# Designing a minibinder for aspartate 1-decarboxylase

A histidine stands out in this site on aspartate 1-decarboxylase, on a strand that offers backbone hydrogen bonds and is flanked by hydrophobic and acidic side chains. All structures and binding effects described here come from computation, and none has been measured.

Target sequence: MLSRLLKCKIHRAVVTHAELHYEGSCAIDGVLMDLAGIREYEEIHVWNVTNGKRFTTYAIRGEDHSGIISVNGGAAHQAEVGDLVIIATFGDFTEVEANAHKPRLVYANPDNTVNHTANCIPVQVA

Starting binder: DSREEMERLVAALRANLRFPEGVKGERTARKALRRSLRVLAALIDEGGPEEDVEEFLSLIRAFGERMGATMFEEVLREVEEERR

Structure prediction before any mutation:
Amino acid sequence: MLSRLLKCKIHRAVVTHAELHYEGSCAIDGVLMDLAGIREYEEIHVWNVTNGKRFTTYAIRGEDHSGIISVNGGAAHQAEVGDLVIIATFGDFTEVEANAHKPRLVYANPDNTVNHTANCIPVQVA
Amino acid sequence: DSREEMERLVAALRANLRFPEGVKGERTARKALRRSLRVLAALIDEGGPEEDVEEFLSLIRAFGERMGATMFEEVLREVEEERR
């Protein structure tokens, strides 16, 4: 039996480019992709914090240290320059893998540099 | 918050100016200018620090001028008319 779990997340990155004329994809600064463990062409889920929209596309590697987050093609109807997004990937895990799994979490600064990373989401307390 | 939105837009416009080859489009550029000028106007109304206002304005102008010789002035006029 496989469980589908969060594999990685880039949290609150800023959209820098939006272009309808390019092939559908999302280009992501390669430093962010490496830290999160996102492969080129991997399916990604993009959740737009600014406007509440969600879409699925695939990742394209952008220049390292560029701060690029580019939403291309039809997905450019779902985001504008300056929007905050969460980019997430999921994987299928066996029970043994799931018991040991820790997601890779990358928290971004407004310029899409890395603020910090983590491997758990804090427990909510009163 | 106008300050937080300014910070995001400053970073986005800087990345856009440094890496223009992957992103083109007059319509999307006008949207970004309009959004940025609206945030700038709000910062001015709120009495934002003069240095931040000047830096943001210079960046917005540079972005608009790269996208078209008259684009900054055209969009600025549109935003000013909206505020009347």
């Amino acid at each position: 039996m496989l469980s589908r779990l969060l594999k990685c997340k880039i949290h609150r990155a800023v959209v820098t480019h939006a272009e309808l004329h390019y092939e559908g994809s999302c280009a992501i600064d390669g430093v962010l992709m490496d830290l999160a463990g996102i492969r080129e062409y991997e399916e990604i889920h993009v959740w737009n914090v600014t406007n509440g929209k969600r879409f699925t596309t695939y990742a394209i590697r952008g220049e390292d240290h560029s701060g690029i987050i580019s939403v291309n093609g039809g997905a450019a109807h779902q985001a504008e320059v300056g929007d905050l997004v969460i980019i997430a990937t999921f994987g299928d895990f066996t029970e043994v893998e799931a018991n040991a799994h820790k997601p890779r979490l990358v928290y971004a600064n407004p310029d899409n540099t890395v603020n910090h990373t983590a491997n758990c989401i804090p427990v909510q307390v009163a | 918050d106008s300050r937080e939105e300014m910070e995001r837009l400053v970073a986005a416009l800087r990345a856009n100016l440094r890496f223009p080859e992957g992103v083109k489009g007059e319509r999307t550029a006008r949207k970004a200018l309009r959004r940025s000028l609206r945030v700038l106007a709000a910062l001015i109304d709120e009495g934002g620090p003069e240095e931040d206002v000047e830096e943001f304005l210079s960046l917005i102008r540079a972005f608009g001028e790269r996208m078209g010789a008259t684009m900054f002035e055209e969009v600025l006029r549109e935003v000013e008319e909206e505020r009347r």

That histidine is target H17. The 84-residue binder meets the site with its first helix (including R8 to R18), a loop (F19 to G25) and its second helix (including T28 to R35). Residues belong to the binder unless marked as the target's. Each mutant is made from, and compared with, the working design, meaning the best so far.

1. A11R+F19I alters A11, which rests against target D111, and F19, which contacts target E63, S66 and I68 and hydrogen-bonds through its backbone to target H17. Think of the pair as a large predicted downgrade to binding. No reliable pose emerges, so the contacts cannot say which change is responsible.

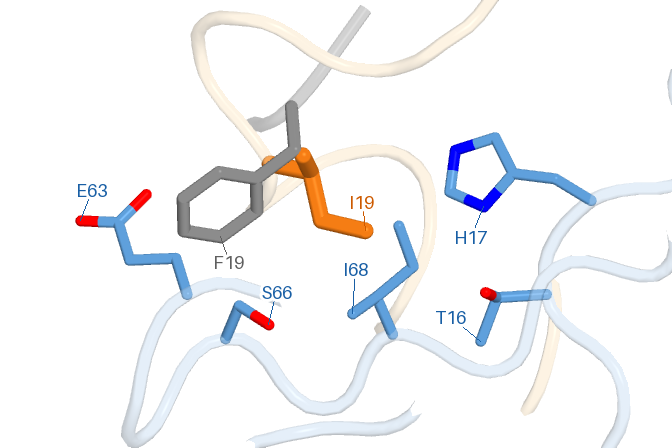
F19I near target H17, E63, S66 and I68, with the old side chain gray, the new one orange and target residues blue. Dashes in these pictures mark polar contacts in a single prediction; some don't hold up in repeat predictions, and the text doesn't count them.

2. A15I+A32I enlarges two helical alanines that touch target T16 and V81, respectively. Flag this mutant as predicted to bind more tightly; it becomes the working design. I15 adds contacts with target G67 and I68, while I32 keeps the same partner. Extra hydrophobic burial at 15 is the likelier explanation, though the changes are not separated.

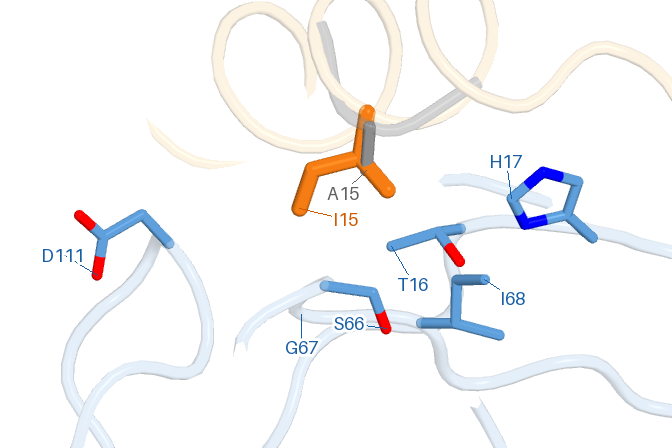
A15I beside target T16, G67 and I68.

3. F19M+G25S replaces the ring lying on target E63, S66 and I68, and a loop glycine now without a steady partner. In the model, the pair seems not to matter for binding, and it is not kept. M19 retains only target I68, which I15 loses. N16 gains target H17 and S25 grazes target E19 and H21, perhaps offsetting the losses.

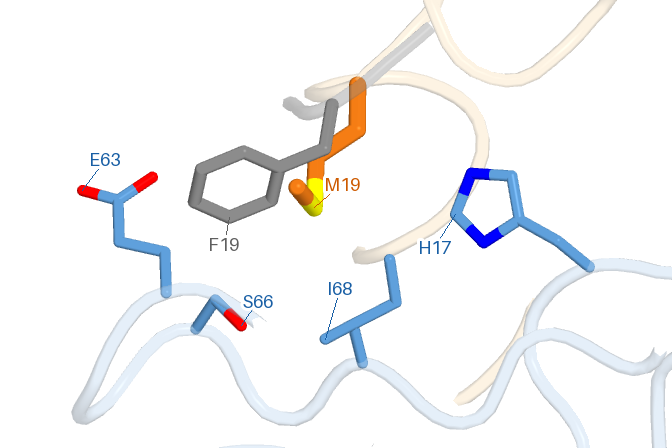
F19M beside target H17, E63, S66 and I68.

4. A12F+E21D changes A12, which skims target V14 to T16, V81 and G82, and E21, whose backbone bonds to target Y22. The modelled interface is plausibly far less stable. There is no dependable pose, but a phenyl ring may not fit where the helix lies so close.

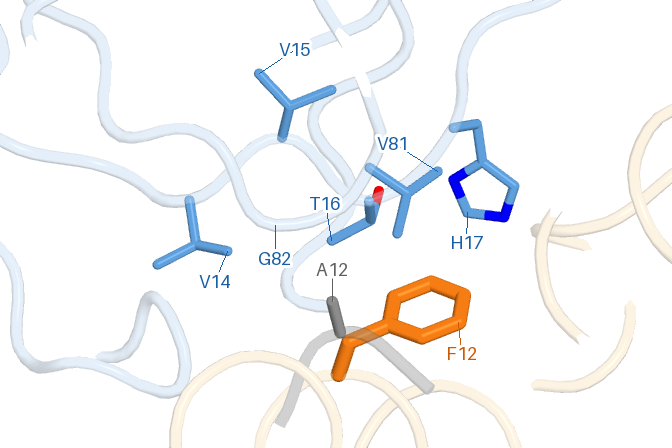
A12F facing target V14, T16 and V81.

5. I15F+D45E replaces the isoleucine against target T16, G67 and I68, plus a second-helix residue outside the interface. Think of this as a major downgrade to predicted binding. The binder cannot be placed with confidence; crowding by the rigid ring is one possible cause.

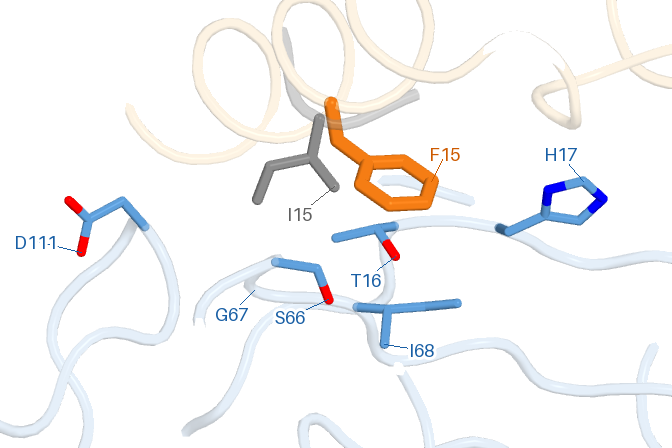
I15F beside target T16, G67 and I68.

6. R8H+A11Y+N16H+F19A alters four contacts: R8 with target V14, L84 and the G82 backbone, A11 with target D111, N16 with the target T16 backbone, and F19 around target I68. Flag it as predicted to be much looser. Y11 gains hydrogen bonds to the target's G67 and D111 backbones, but the binder shifts, H8 lacks the arginine's hydrogen bond, A19 disengages and I15 leaves target G67 and I68. These losses probably outweigh the gains.

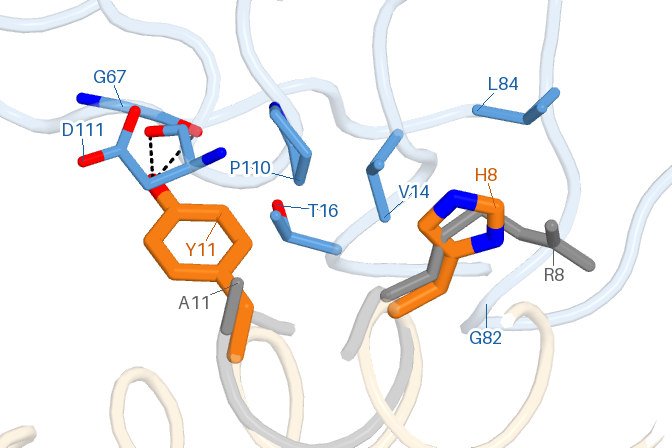
A11Y and R8H near target V14, L84 and D111.

7. E7K+L9H+I15L+R35P changes noncontacting E7, L9 at the fringe of target V81 and G82, I15 on target T16, and R35, which bonds to the target V81 backbone and pairs with target D83. The set seems to hurt computed binding badly. No trustworthy pose results; proline removes the charge and may distort the second helix.

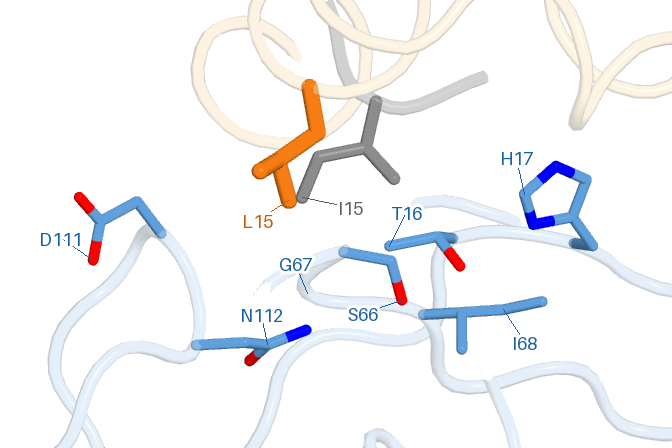
I15L near target T16, G67 and I68.

8. F19N+R35S puts small polar residues in place of the ring on target I68 and the arginine paired with target D83. The interface is predicted to be much less stable. N19 loses target E63 and S66, while S35 hydrogen-bonds to target E80, whose salt bridge with K31 disappears. Losing two salt bridges along with the ring's packing could explain this.

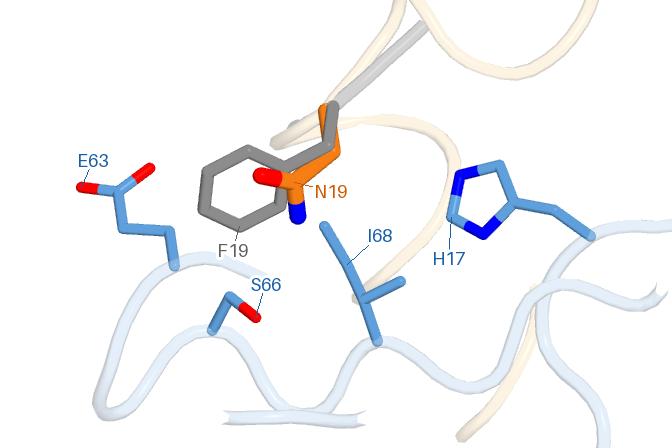
F19N beside target H17, E63, S66 and I68.

9. I15A+N16A+F19N+G25D trims three residues gathered around target T16 and I68 and adds charge at the unengaged G25. Think of it as a steep predicted downgrade. The model finds no convincing placement, possibly because so much contact surface is gone.

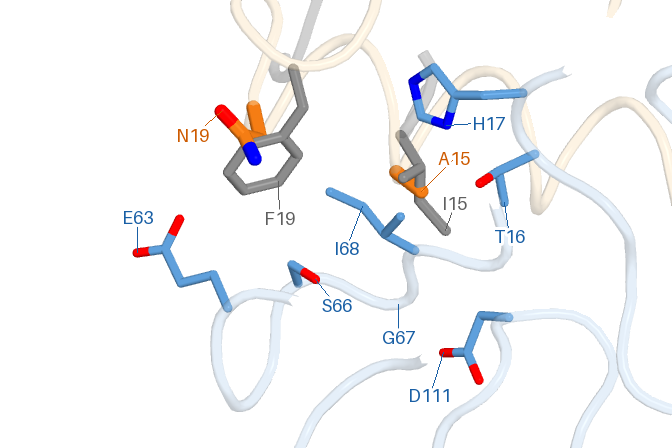
I15A and F19N near target T16, H17 and I68.

10. I15F+F19N+G22A+G25E changes both residues touching target I68, plus G22, which brushes target H17 to E19, and the free G25. Flag this one as probably far looser in the model. A22 engages target H17 and E25 bonds to target H21, but N19 disengages and K31 loses its salt bridge. E25 also sits near target E19, where like charges may repel.

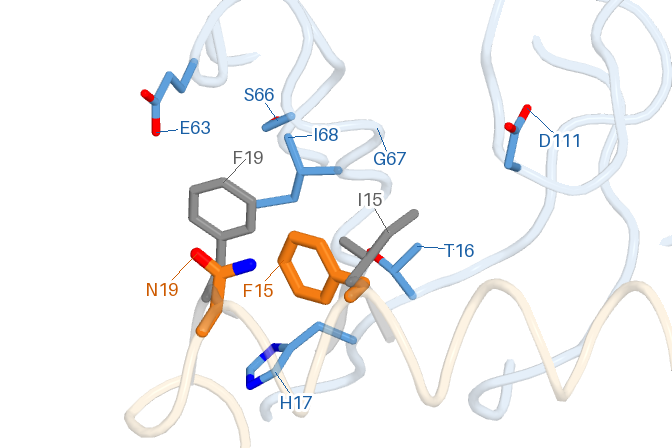
I15F and F19N beside target T16, S66 and I68.

11. I15F+F19N+G22A+P49D makes the same three changes around target H17 and I68, with another at a noncontacting loop proline. The combination seems to hurt predicted binding severely. Without a credible pose, the contacts offer no explanation.

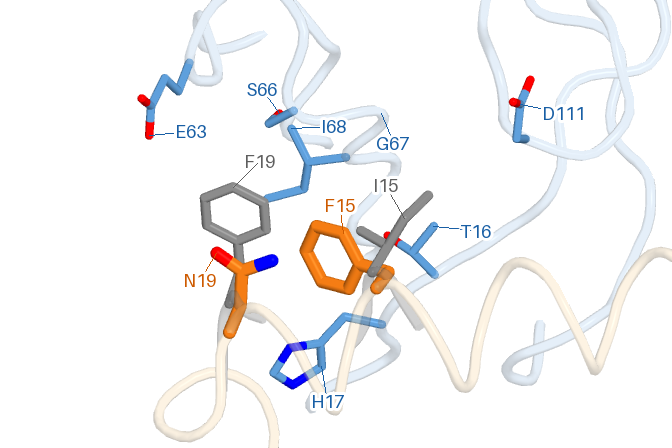
I15F and F19N near target H17, G67 and I68.

12. E7R+R8E+L9T+A11S rewrites the first helix, where E7 is free, L9 grazes target V81, R8 lies across target V14 and L84, and A11 meets target D111. The computed interface is plausibly far less stable. No pose is dependable, though glutamate could not donate the arginine's hydrogen bond to target G82.

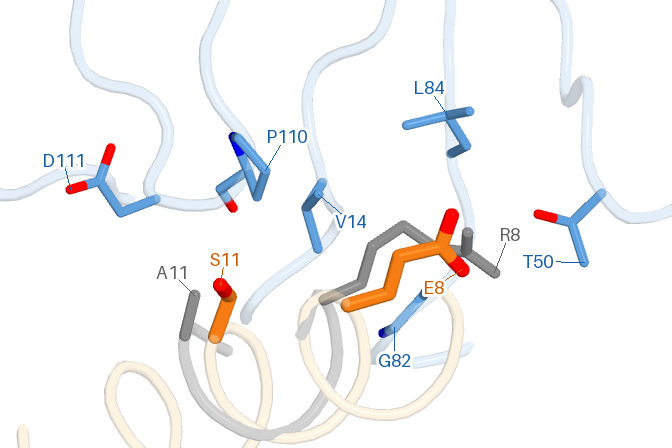
R8E and A11S laid onto the earlier design's pose, near target V14, L84 and D111.

13. A12M+G22D enlarges two small residues that skim the target between V14 and E19. Think of this as a large downgrade to expected binding. The placement is uncertain, but as with A12F, there may be too little room at position 12.

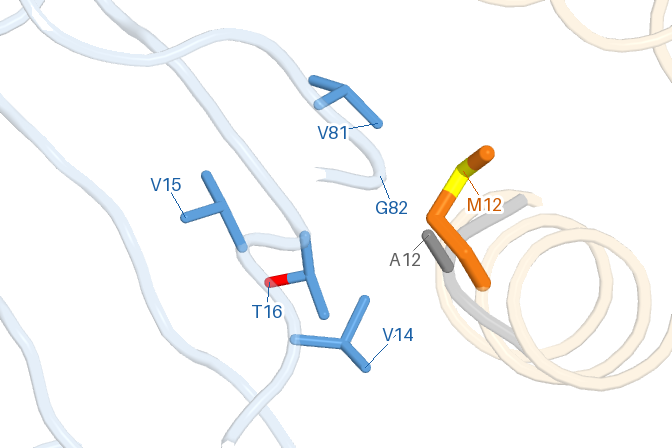
A12M facing target V14, T16 and V81.

14. E7R+F19R puts arginines at a noncontacting helix position and in place of the ring on target E63, S66 and I68. Flag it as predicted to be looser. R7 only grazes target P110, R19 keeps just target I68, and K31 loses its salt bridge. R19 forms no salt bridge with target E63, so its charge apparently earns little.

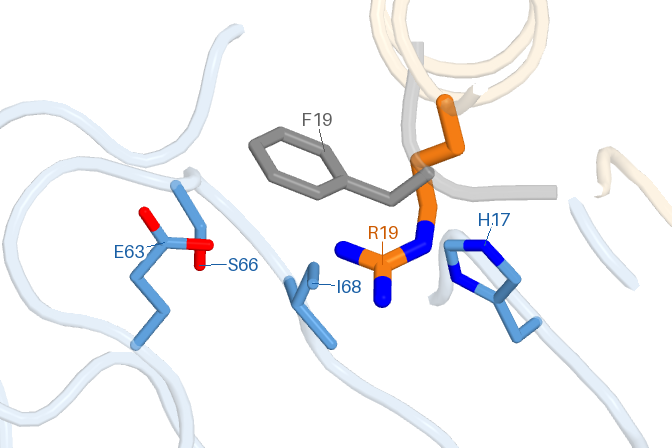
F19R beside target H17, E63, S66 and I68.

15. I15V+N16T+G22I+I32F alters I15 and N16 on target T16, G22 near target H17, and I32 on target V81. The set seems to hurt modelled binding greatly. V15, T16 and F32 keep their predecessors' partners and I22 gains target H17 and Y22, but F19 loses its backbone bond to target H17. Loop strain is possible, though the contacts hardly explain so large a drop.

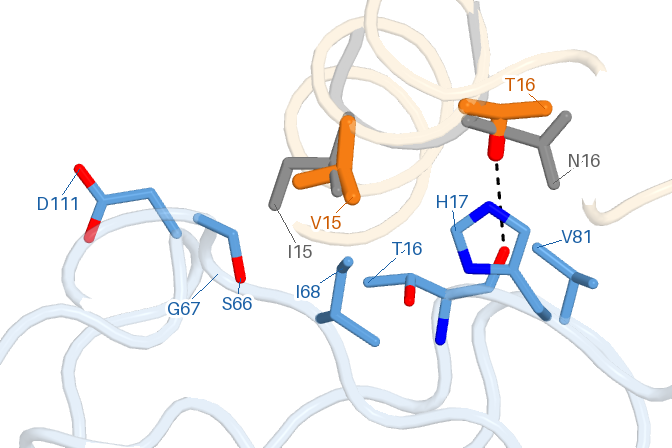
I15V and N16T near target T16, H17 and I68.

16. E7Y+N16H+F19V+R35F changes the free E7 and three residues that hydrogen-bond to target T16, H17 and V81, respectively. The interface is expected to be much less stable. No reliable pose is found; one suspect is F35, which cannot form a salt bridge with target D83.

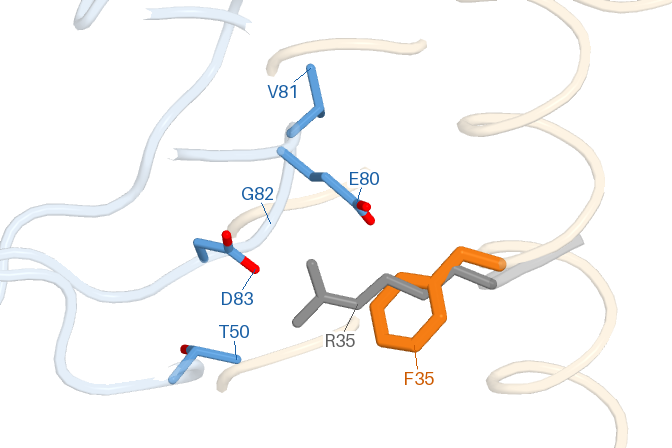
R35F laid onto the earlier design's pose, near target V81, G82 and D83.

17. A12V+I15F+G22A+M67Y adds bulk at A12 and I15 by target T16, at G22 by target H17, and at a noncontacting third-helix position. Think of it as a large predicted downgrade. The binder has no clear placement, and crowding at 12 or 15 would fit the earlier mutants.

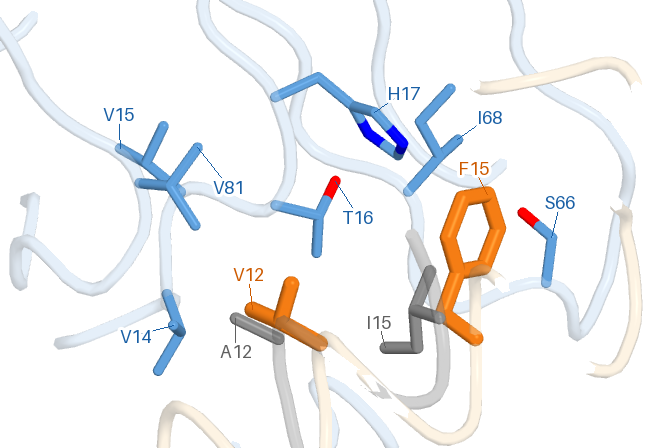
I15F and A12V near target V14, T16 and I68.

18. F19M+K24I+G25S+I32A changes F19 by target H17 and I68, K24 at the edge of target E19 and H21, the free G25, and I32 on target V81. Flag this mutant as predicted to be far tighter; it becomes the working design. M19, I24 and N16 now gather against target H17, with N16 also hydrogen-bonding to it. S25 bonds to target E19 through backbone and side chain, and R18 reaches the target S66 backbone. Since F19M+G25S alone looks neutral, K24I, I32A or both make the difference, perhaps by letting the loop close around the histidine.

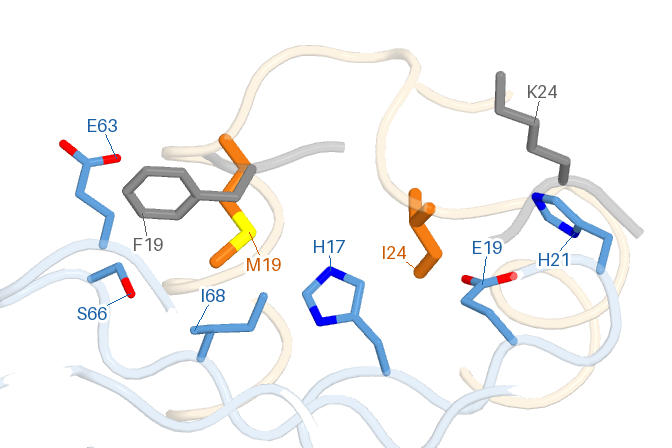
F19M and K24I near target H17, E19 and I68.

19. N16L+R18H replaces N16, which bonds to target H17 and the target T16 backbone, and R18, which bonds to the target S66 backbone. The pair seems to hurt predicted binding and is not kept. L16 still touches target H17, but H18 has no steady partner and I24 slips off target H17. The lost hydrogen bonds are the likely cost.

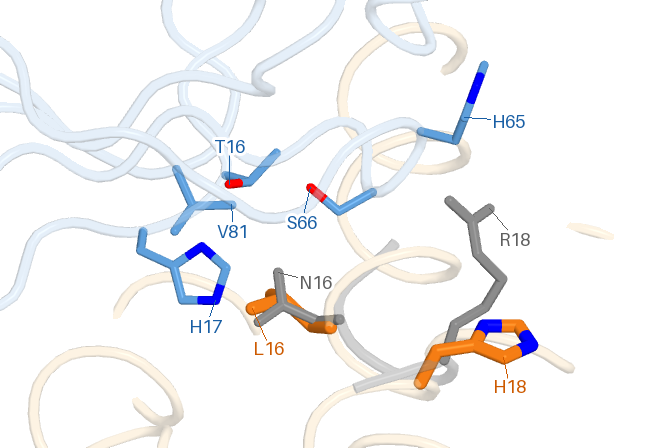
N16L and R18H near target T16, H17 and S66.

The best design is mutant 18, predicted to bind far better than the start. It carries A15I+F19M+K24I+G25S, with position 32 back to alanine.

Final binder: DSREEMERLVAALRINLRMPEGVISERTARKALRRSLRVLAALIDEGGPEEDVEEFLSLIRAFGERMGATMFEEVLREVEEERR

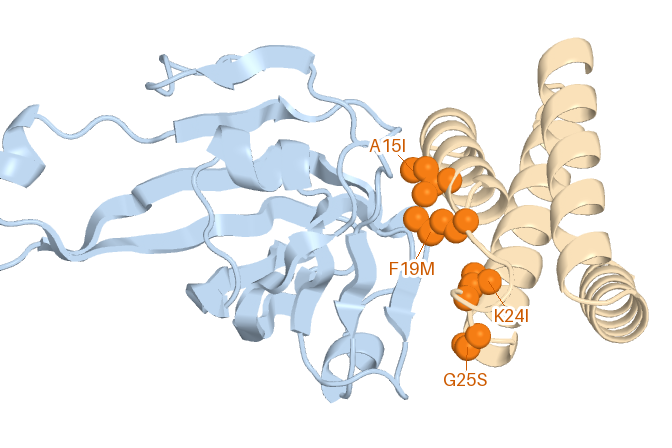
The final complex, with the target pale blue, the binder pale orange and side chains that differ from the start as orange spheres.

The predictions favor a binder that surrounds target H17 with nonpolar side chains, methionine at 19 and isoleucine at 24, and hydrogen-bonds along the same strand through asparagine at 16, serine at 25 and threonine at 28. They also favor isoleucine at 15 against target T16 and G67, while alanine suffices at 32. On the flanks, they favor keeping R8 across target V14 and L84, and K31 and R35 paired with target E80 and D83.

The warnings are tentative, because every mutant combines changes. The predictions lean against bulk at 12, an aromatic ring at 15, small or polar residues at 19, replacing the glycine at 22, an acid at 25 beside target E19, and giving up the arginines at 8 and 35.